# Side-chain changes at a nanobody interface with an ANTAR domain-containing protein

The target is an ANTAR domain-containing protein from *Roseateles chitinivorans*, and the sequence used here may represent a single domain of it. The site is a helical surface rich in leucine, with a tryptophan and several polar and charged residues.

Target sequence: MAPTLLQALTTWQEAESHAHRLSLELSAAVAQLDRPKAERMARELQDARNYSAEMLRTTLELLASPEGK

Starting nanobody (VHH) sequence: DVQLVESGGGLVQAGGSLRVSCAASGRTFNINIMGWFRQAPGKEREFVAAIFSASGGTYYADSVKGRFTISRDSAKNTVYLQMNSLKPEDTAVYYCAALGLAYDDSTGELVAIYYWGQGTQVTVSS

Folding the sequences together gives this model.
Amino acid sequence: MAPTLLQALTTWQEAESHAHRLSLELSAAVAQLDRPKAERMARELQDARNYSAEMLRTTLELLASPEGK
Amino acid sequence: DVQLVESGGGLVQAGGSLRVSCAASGRTFNINIMGWFRQAPGKEREFVAAIFSASGGTYYADSVKGRFTISRDSAKNTVYLQMNSLKPEDTAVYYCAALGLAYDDSTGELVAIYYWGQGTQVTVSS
């Protein structure tokens, strides 16, 4: 089932917020010289950013559709 | 409600540069994303670039990555698209768009809102 513009936009906002929180955790791990945690946070952050980009693409495709005004 | 006005389009030679602008006015406090789409004759409208109000993050279509840069002057509610290394294939009407979330005054429900500008023509000659 294709999402609505509202659903896609809100999902993107949640994903972007999650990625932001992970970026703060990564920065903290780096500052603490906690290499295992920093490596884990970096991988999780990459996954979160990929998901956020996917949700954004969905949102923009809905806005660009012939029915999207 | 919200009005978007594009400017800066024109004729430029291939390999050249051009900057288009989009000024937003009215009730802009609910806008989360502003960006650019384009439509060439006989083609469907396609996404070009977007910038996020809160973070300043950006997102680009693959066809323009590395050549186009979107930016925002938050004090003026104005978004810019710097277009470098232009190709004839970039010829199109460029539309500014704004997308956001608002609560419907009558129902209290969250809704997506969006606005389009009237477009500005960019023509790239070979």
């Amino acid at each position: 089932m294709a999402p609505t513009l509202l659903q896609a936009l809100t999902t993107w906002q949640e994903a972007e917020s999650h990625a932001h929180r992970l970026s703060l955790e990564l920065s903290a791990a780096v500052a603490q010289l906690d290499r295992p945690k920093a490596e884990r946070m970096a991988r999780e952050l990459q996954d979160a950013r990929n998901y956020s980009a996917e949700m954004l693409r969905t949102t923009l495709e809905l806005l660009a559709s012939p029915e999207g005004k | 409600d919200v009005q978007l006005v594009e400017s800066g389009g024109g004729l430029v030679q291939a390999g050249g540069s051009l900057r288009v602008s989009c000024a937003a006015s009215g009730r802009t406090f609910n806008i989360n994303i502003m960006g650019w789409f384009r439509q060439a004759p006989g083609k469907e409208r396609e996404f070009v670039a977007a910038i996020f109000s809160a973070s300043g993050g950006t997102y680009y279509a693959d066809s323009v990555k590395g050549r186009f840069t979107i930016s925002r002057d938050s004090a003026k509610n104005t978004v810019y698209l710097q277009m470098n290394s232009l190709k004839p294939e970039d010829t199109a009407v460029y539309y500014c768009a704004a997308l956001g979330l608002a609560y419907d005054d009558s129902t209290g429900e969250l809704v997506a809102i969006y606005y389009w500008g009237q477009g500005t023509q960019v023509t790239v000659s070979s």

Residues are numbered sequentially along each chain, not by an antibody scheme. In the starting design, the binder's CDR3 covers target L5, L6, L9 and L63, CDR1 and CDR2 meet the region around target W12 and L56, and aromatic framework residues rest against target L60, L63 and A64. All structures and binding effects described here are predicted, and none is an experimental observation. Each round mutates the best design so far, called the parent, and is judged against it.

## Round 1: Y59R/A112S

With Y59R/A112S, computed binding goes down sharply. In the parent, Y59 in CDR2 lies against target L56 and L60, and A112 in CDR3 against target L5 and L6. The variant cannot be placed reliably on the target. Both mutations bring polar groups to leucine surfaces, a plausible cost, although this round cannot apportion it.

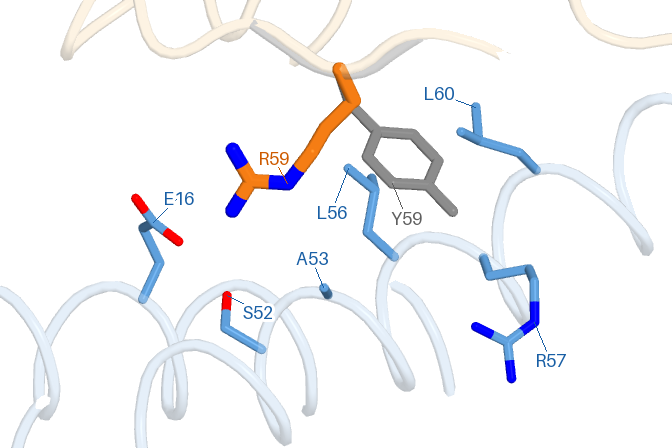
Y59R laid onto the parent's pose, with the old side chain in gray, the new one in orange and target residues, including L56, R57 and L60, in blue. Only one of the repeated predictions is pictured each time, with dashes for its possible hydrogen bonds; some don't hold up in repeat predictions, and the text doesn't count them.

## Round 2: L110V/A112L

The CDR3 pair L110V/A112L comes out far behind in the prediction. Binder L110 originally touches target L6, while A112 meets both L5 and L6, and no dependable complex emerges after the change. Since both new residues are hydrophobic, the difficulty may be one of shape: valine shortens one side chain, and leucine may crowd the other position.

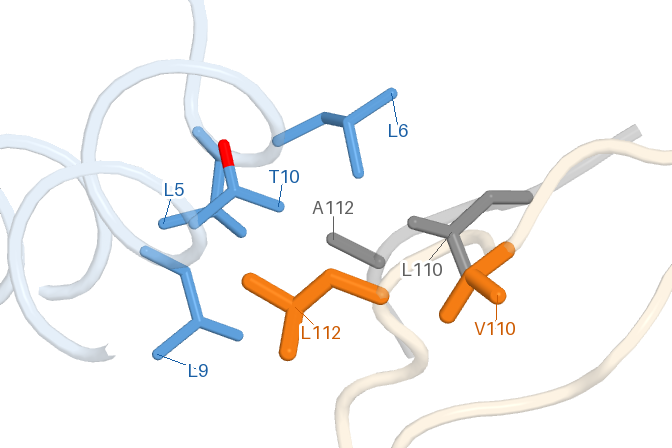
L110V/A112L superimposed on the parent's pose near target L5, L6, L9 and T10.

## Round 3: Y59W

Y59W is expected to hurt binding. The tryptophan retains the tyrosine's contact with target L56 but exchanges L60 for A53. Trading a leucine surface for a small alanine without compensation may bury less nonpolar area, despite the larger ring.

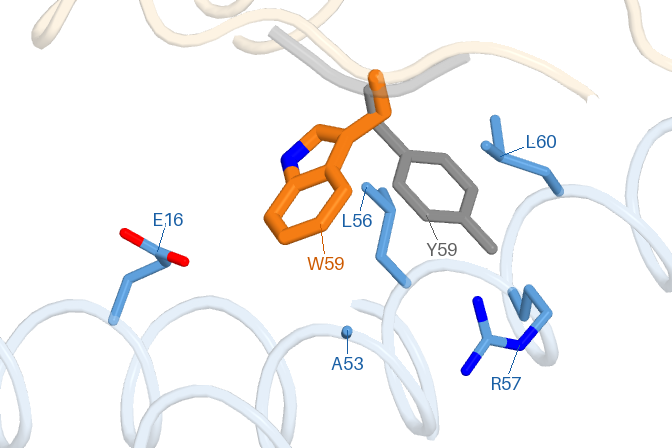
Y59W beside target A53, L56, R57 and L60.

## Round 4: S55H

S55H leaves computed binding essentially unchanged and is not retained. This CDR2 serine has no persistent partner in the parent, whereas histidine reaches target E16 and H20 and forms a hydrogen bond with E16. The new interactions may only repay the cost of removing water from these polar groups.

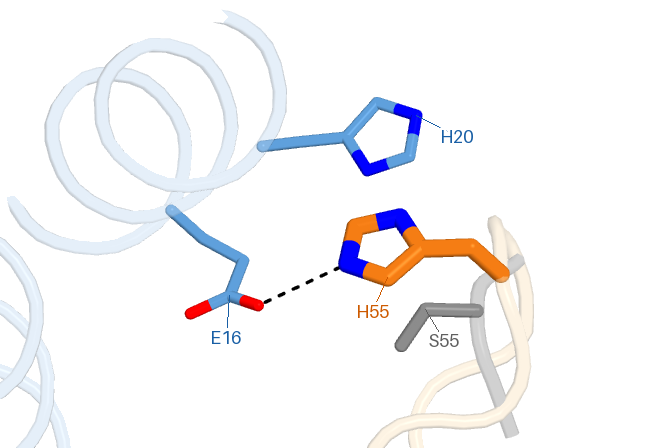
S55H with target E16 and H20.

## Round 5: L101H/A112P

The modelled interface deteriorates severely with L101H/A112P. In the parent's CDR3, L101 covers target L9 and T10, and A112 adjoins target L5 and L6; the variant has no well-defined binding position. Histidine adds polarity to a largely nonpolar contact, and proline restricts the backbone and removes its amide hydrogen. Either could disturb the loop.

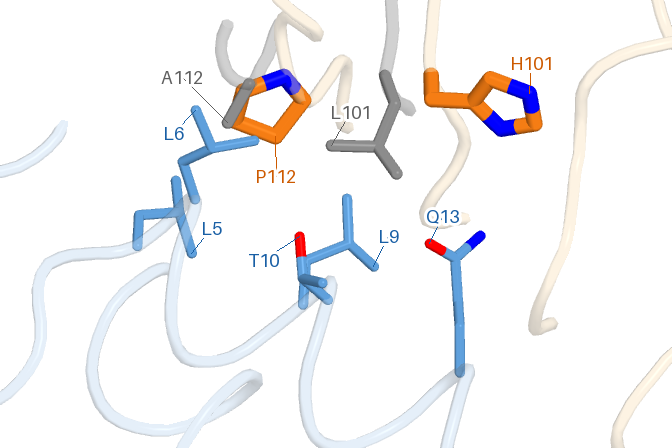
L101H/A112P near target L5, L6, L9 and T10.

## Round 6: Y114D

For Y114D the predicted effect is positive, and the variant becomes the parent. The CDR3 tyrosine spans target L5, L63 and K69, while aspartate keeps only L63. No salt bridge to K69 appears, so the contacts do not readily explain the gain. One possibility is that removing a bulky ring lets the neighbouring binder residues settle more comfortably.

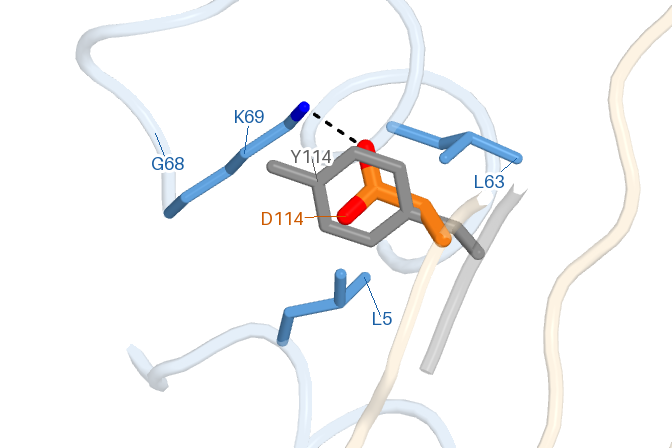
Y114D among target L5, L63, G68 and K69.

## Round 7: G57S/Y59E

G57S/Y59E, both in CDR2, sends computed binding down steeply. Binder position 57 makes no lasting target contact as either glycine or serine. At binder position 59, glutamate stays against target L56 but gives up L60. The lost aromatic packing could matter, but its effect cannot be separated here from that of the serine.

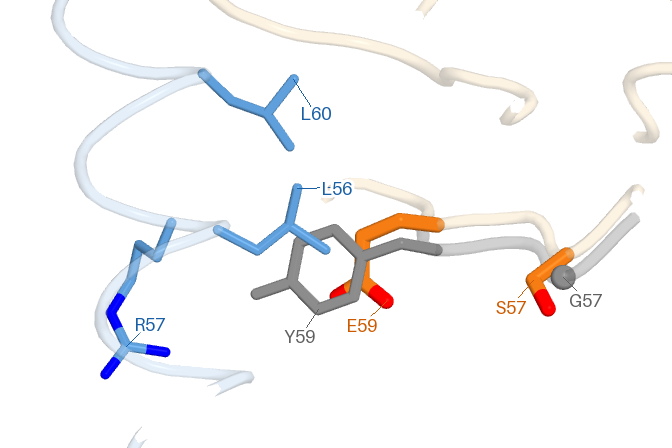
G57S/Y59E with target L56, R57 and L60.

## Round 8: N32L

N32L comes out level with the parent in the prediction and is set aside. The CDR1 asparagine only grazes target L9 and Q13, whereas leucine rests properly against L9. Pairing two leucines is chemically reasonable, yet it brings no evident advantage by itself.

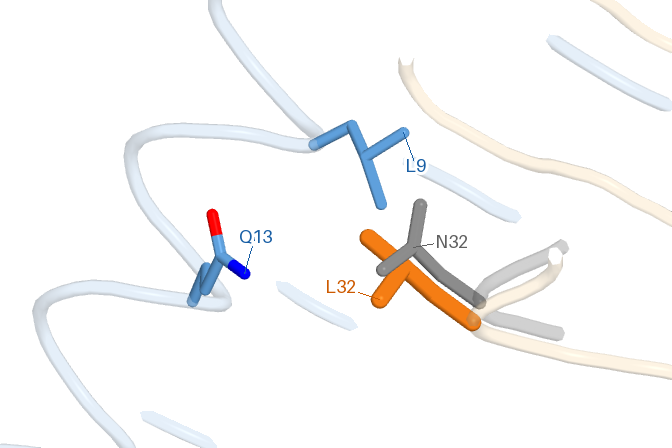
N32L beside target L9 and Q13.

## Round 9: L99E

The predicted effect of L99E is strongly negative. L99 in CDR3 sits among target L5, L9 and L63, linking parts of the site that are distant in sequence. With glutamate there, the binder finds no reliable placement. The likely reason is that a carboxylate would be buried among leucines with no partner for its charge.

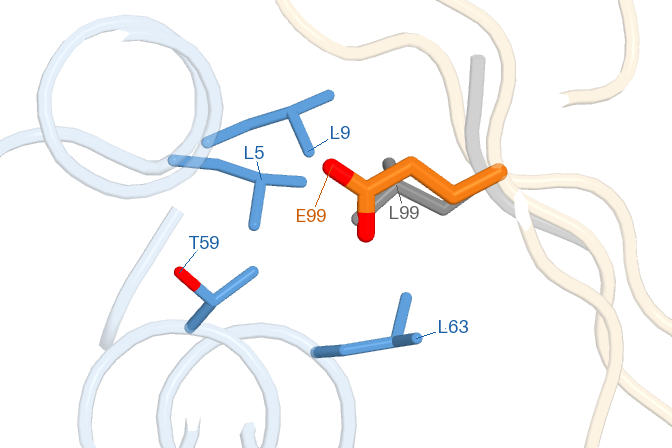
L99E laid onto the parent's pose among target L5, L9, T59 and L63.

## Round 10: G57S

G57S alone is expected to hurt binding considerably. Neither the old nor the new residue engages the target consistently, so contacts offer no explanation, and an effect on CDR2 conformation is only a conjecture. The serine could account for the loss in round 7, which leaves the effect of Y59E unresolved.

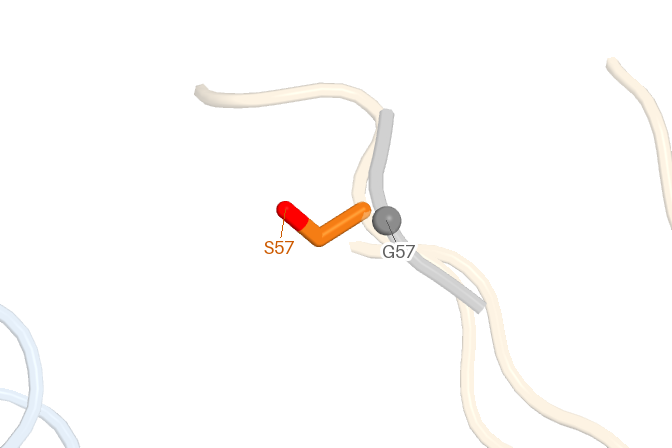
G57S in the binder, with no target residue near enough to be drawn.

## Round 11: N32L/F52A/Y59E

The modelled interface improves with N32L/F52A/Y59E, and all three mutations are carried forward. Binder L32 meets target L9, as in round 8. In CDR2, reducing F52 to alanine preserves contact with target W12 but releases L56. Binder E59 keeps target L56, leaves L60 and forms a salt bridge with target R57. Elsewhere, binder I33 gains target L56, while binder F37 and A50 gain L60 relative to the parent.

Removing two aromatic rings may allow these neighbours to close on the leucines while glutamate complements the arginine. No single mutation can be credited, although N32L alone was neutral.

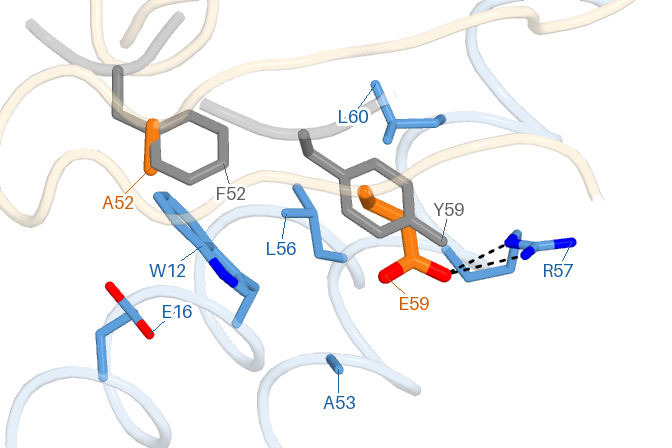
F52A and Y59E facing target W12, L56, R57 and L60.

## Round 12: I33V/A52I/L110Y

I33V/A52I/L110Y makes no appreciable difference to computed binding, so the parent stands. Binder positions 33 and 52 both remain against target W12, but valine at 33 loses target L56 as isoleucine at 52 acquires it, which may be an even exchange. Tyrosine at 110 only brushes target L6, the leucine's former partner. Binder L32 also gains target Q13, while binder S55 loses a hydrogen bond that it makes to target E16 in this parent, and binder L101 loses target T10.

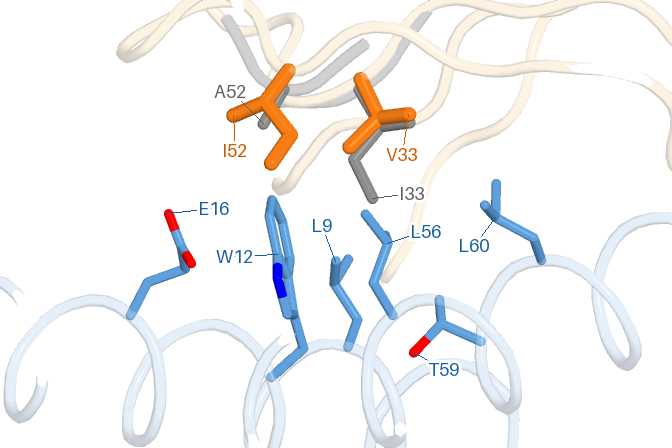
I33V and A52I near target W12, L56 and L60.

## Round 13: E59Y/G100W

E59Y/G100W falls far behind the parent in the prediction. The restored tyrosine touches target A53 and L56, but the salt bridges to target R57 from both binder E59 and framework D62 disappear. In CDR3, tryptophan at 100 makes no more than the glycine's marginal contact with target L9. Lost charge pairing, poorly accommodated bulk or both may be responsible.

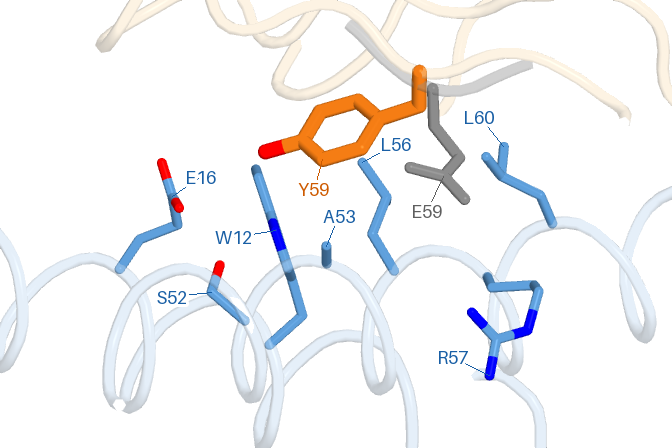
E59Y beside target A53, L56, R57 and L60.

## Round 14: D114W

Computed binding goes down with D114W. Tryptophan keeps target L63 and adds L5, but binder L32 loses target L9, and framework R45 loses its hydrogen bond to the backbone of target A64. Together with round 6, this suggests that a large aromatic residue here reaches L5 at the expense of the fit elsewhere.

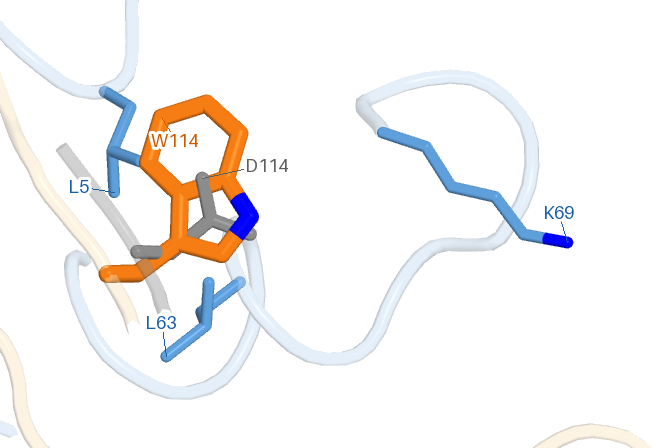
D114W with target L5, L63 and K69.

## Round 15: A52K/L99Y/L110Y

Under A52K/L99Y/L110Y, the modelled interface deteriorates badly. In the parent, A52 contacts target W12, L99 contacts target L5, L9 and L63, and L110 contacts target L6. The variant yields no trustworthy arrangement. Because L110Y was tolerated within the combination of round 12, suspicion falls more on the charge at binder position 52 or the larger ring at 99, though neither is isolated.

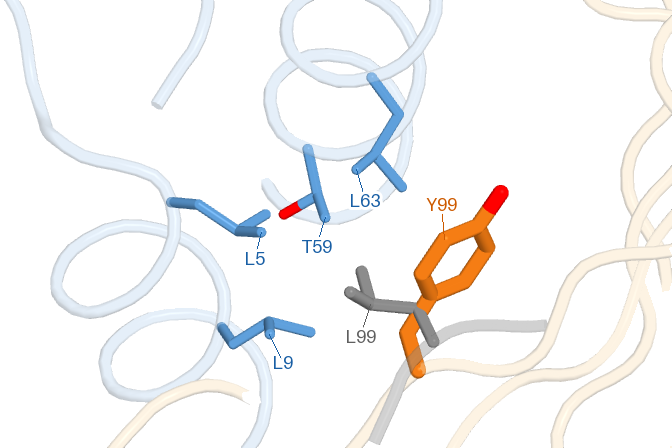
L99Y among target L5, L9, T59 and L63.

## Round 16: L32M

The predicted effect of L32M is neutral, and leucine is kept. The flexible methionine maintains contact with target L9 and extends to W12 and Q13. As in round 8, more contact from this CDR1 position does not translate into a better prediction.

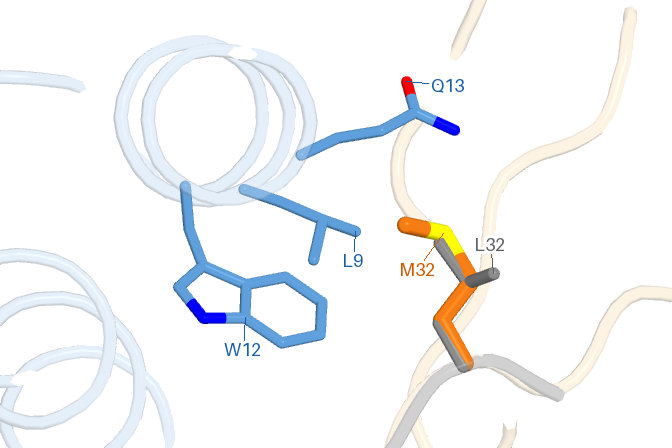
L32M beside target L9, W12 and Q13.

## Round 17: A112S

A112S is expected neither to help nor to hurt, and alanine stays. Serine preserves the contacts with target L5 and L6, presumably because it is almost as small. This points toward Y59R as the main liability in round 1, perhaps through repulsion from target R57, with the caveat that the parent has since changed.

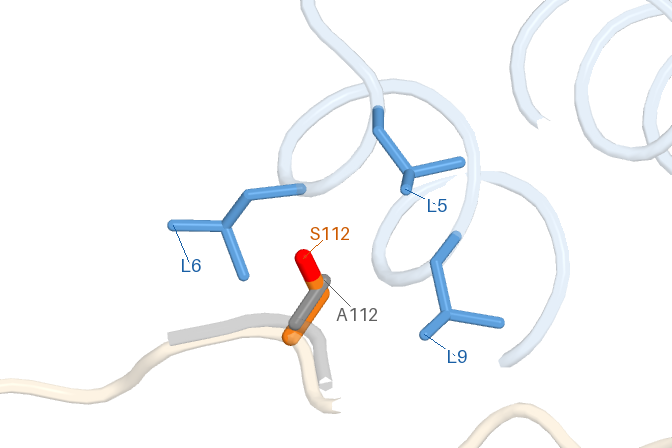
A112S against target L5, L6 and L9.

## Round 18: A50G/G57N

A50G/G57N comes out ahead in the prediction and is adopted. Glycine at binder position 50 retains only a faint contact with target L60, while asparagine gives the previously unengaged position 57 a hydrogen bond to target E16. In addition, binder I33 gains target L60 and framework F47 gains target E61.

The hydrogen bond, the space freed by removing a methyl group, or both may contribute. Given the loss with G57S, binder position 57 appears to depend on the particular side chain or its surroundings, without strictly requiring glycine.

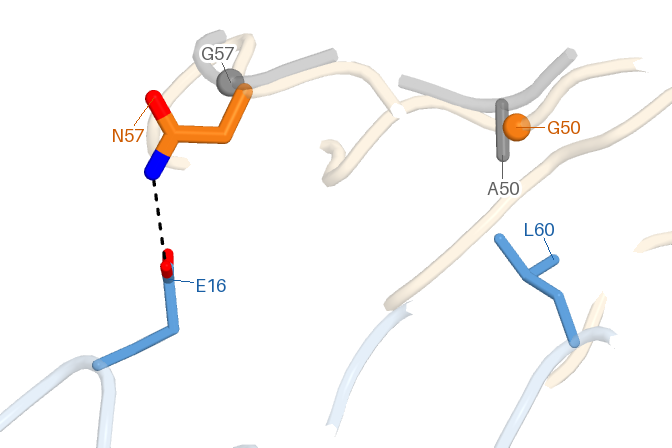
A50G/G57N with target E16 and L60.

## The resulting design

The best design is that of round 18. It carries N32L/A50G/F52A/G57N/Y59E/Y114D, has a confidently modelled interface, and lies far ahead of the starting nanobody in the prediction.

Final sequence: DVQLVESGGGLVQAGGSLRVSCAASGRTFNILIMGWFRQAPGKEREFVAGIASASGNTEYADSVKGRFTISRDSAKNTVYLQMNSLKPEDTAVYYCAALGLAYDDSTGELVAIDYWGQGTQVTVSS

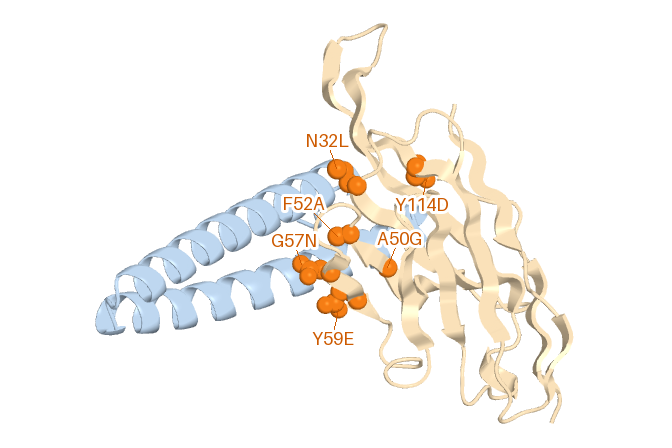
The whole final complex, with the target in pale blue, the binder in pale orange and the side chains that differ from the start as orange spheres.

## What the target wants from a binder

The predictions favor closely fitted nonpolar cover over the target's leucines. In CDR3, L99 meets target L5, L9 and L63, supported by L101 on target L9 and T10, L110 on target L6, and a small residue at 112, either alanine or serine. Framework F37, F47 and W116 cover the region of target L60 and L63, although their contribution is untested by mutation. Binder I33 spans target W12, L56 and L60, alongside small residues at binder positions 50 and 52.

Around this core, the favored design supplies polar partners. Binder S55 and N57 form hydrogen bonds with target E16, and R45 with the backbone of target A64. Target R57 receives a salt bridge from binder D62 and a hydrogen bond from the backbone of binder Y60, while E59 lies against it, no longer salt-bridged in the final model. Several of these features arose together, so their separate values remain uncertain.

The clearest things to avoid in the binder, according to the predictions, are glutamate at 99, serine at 57 in the setting tested, tryptophan at 59, and a large aromatic residue in place of aspartate at 114. Arginine at 59 and leucine or proline at 112 are suspect, but only from combined mutations. Extra contacts from positions 32 and 55 bring no predicted gain on their own.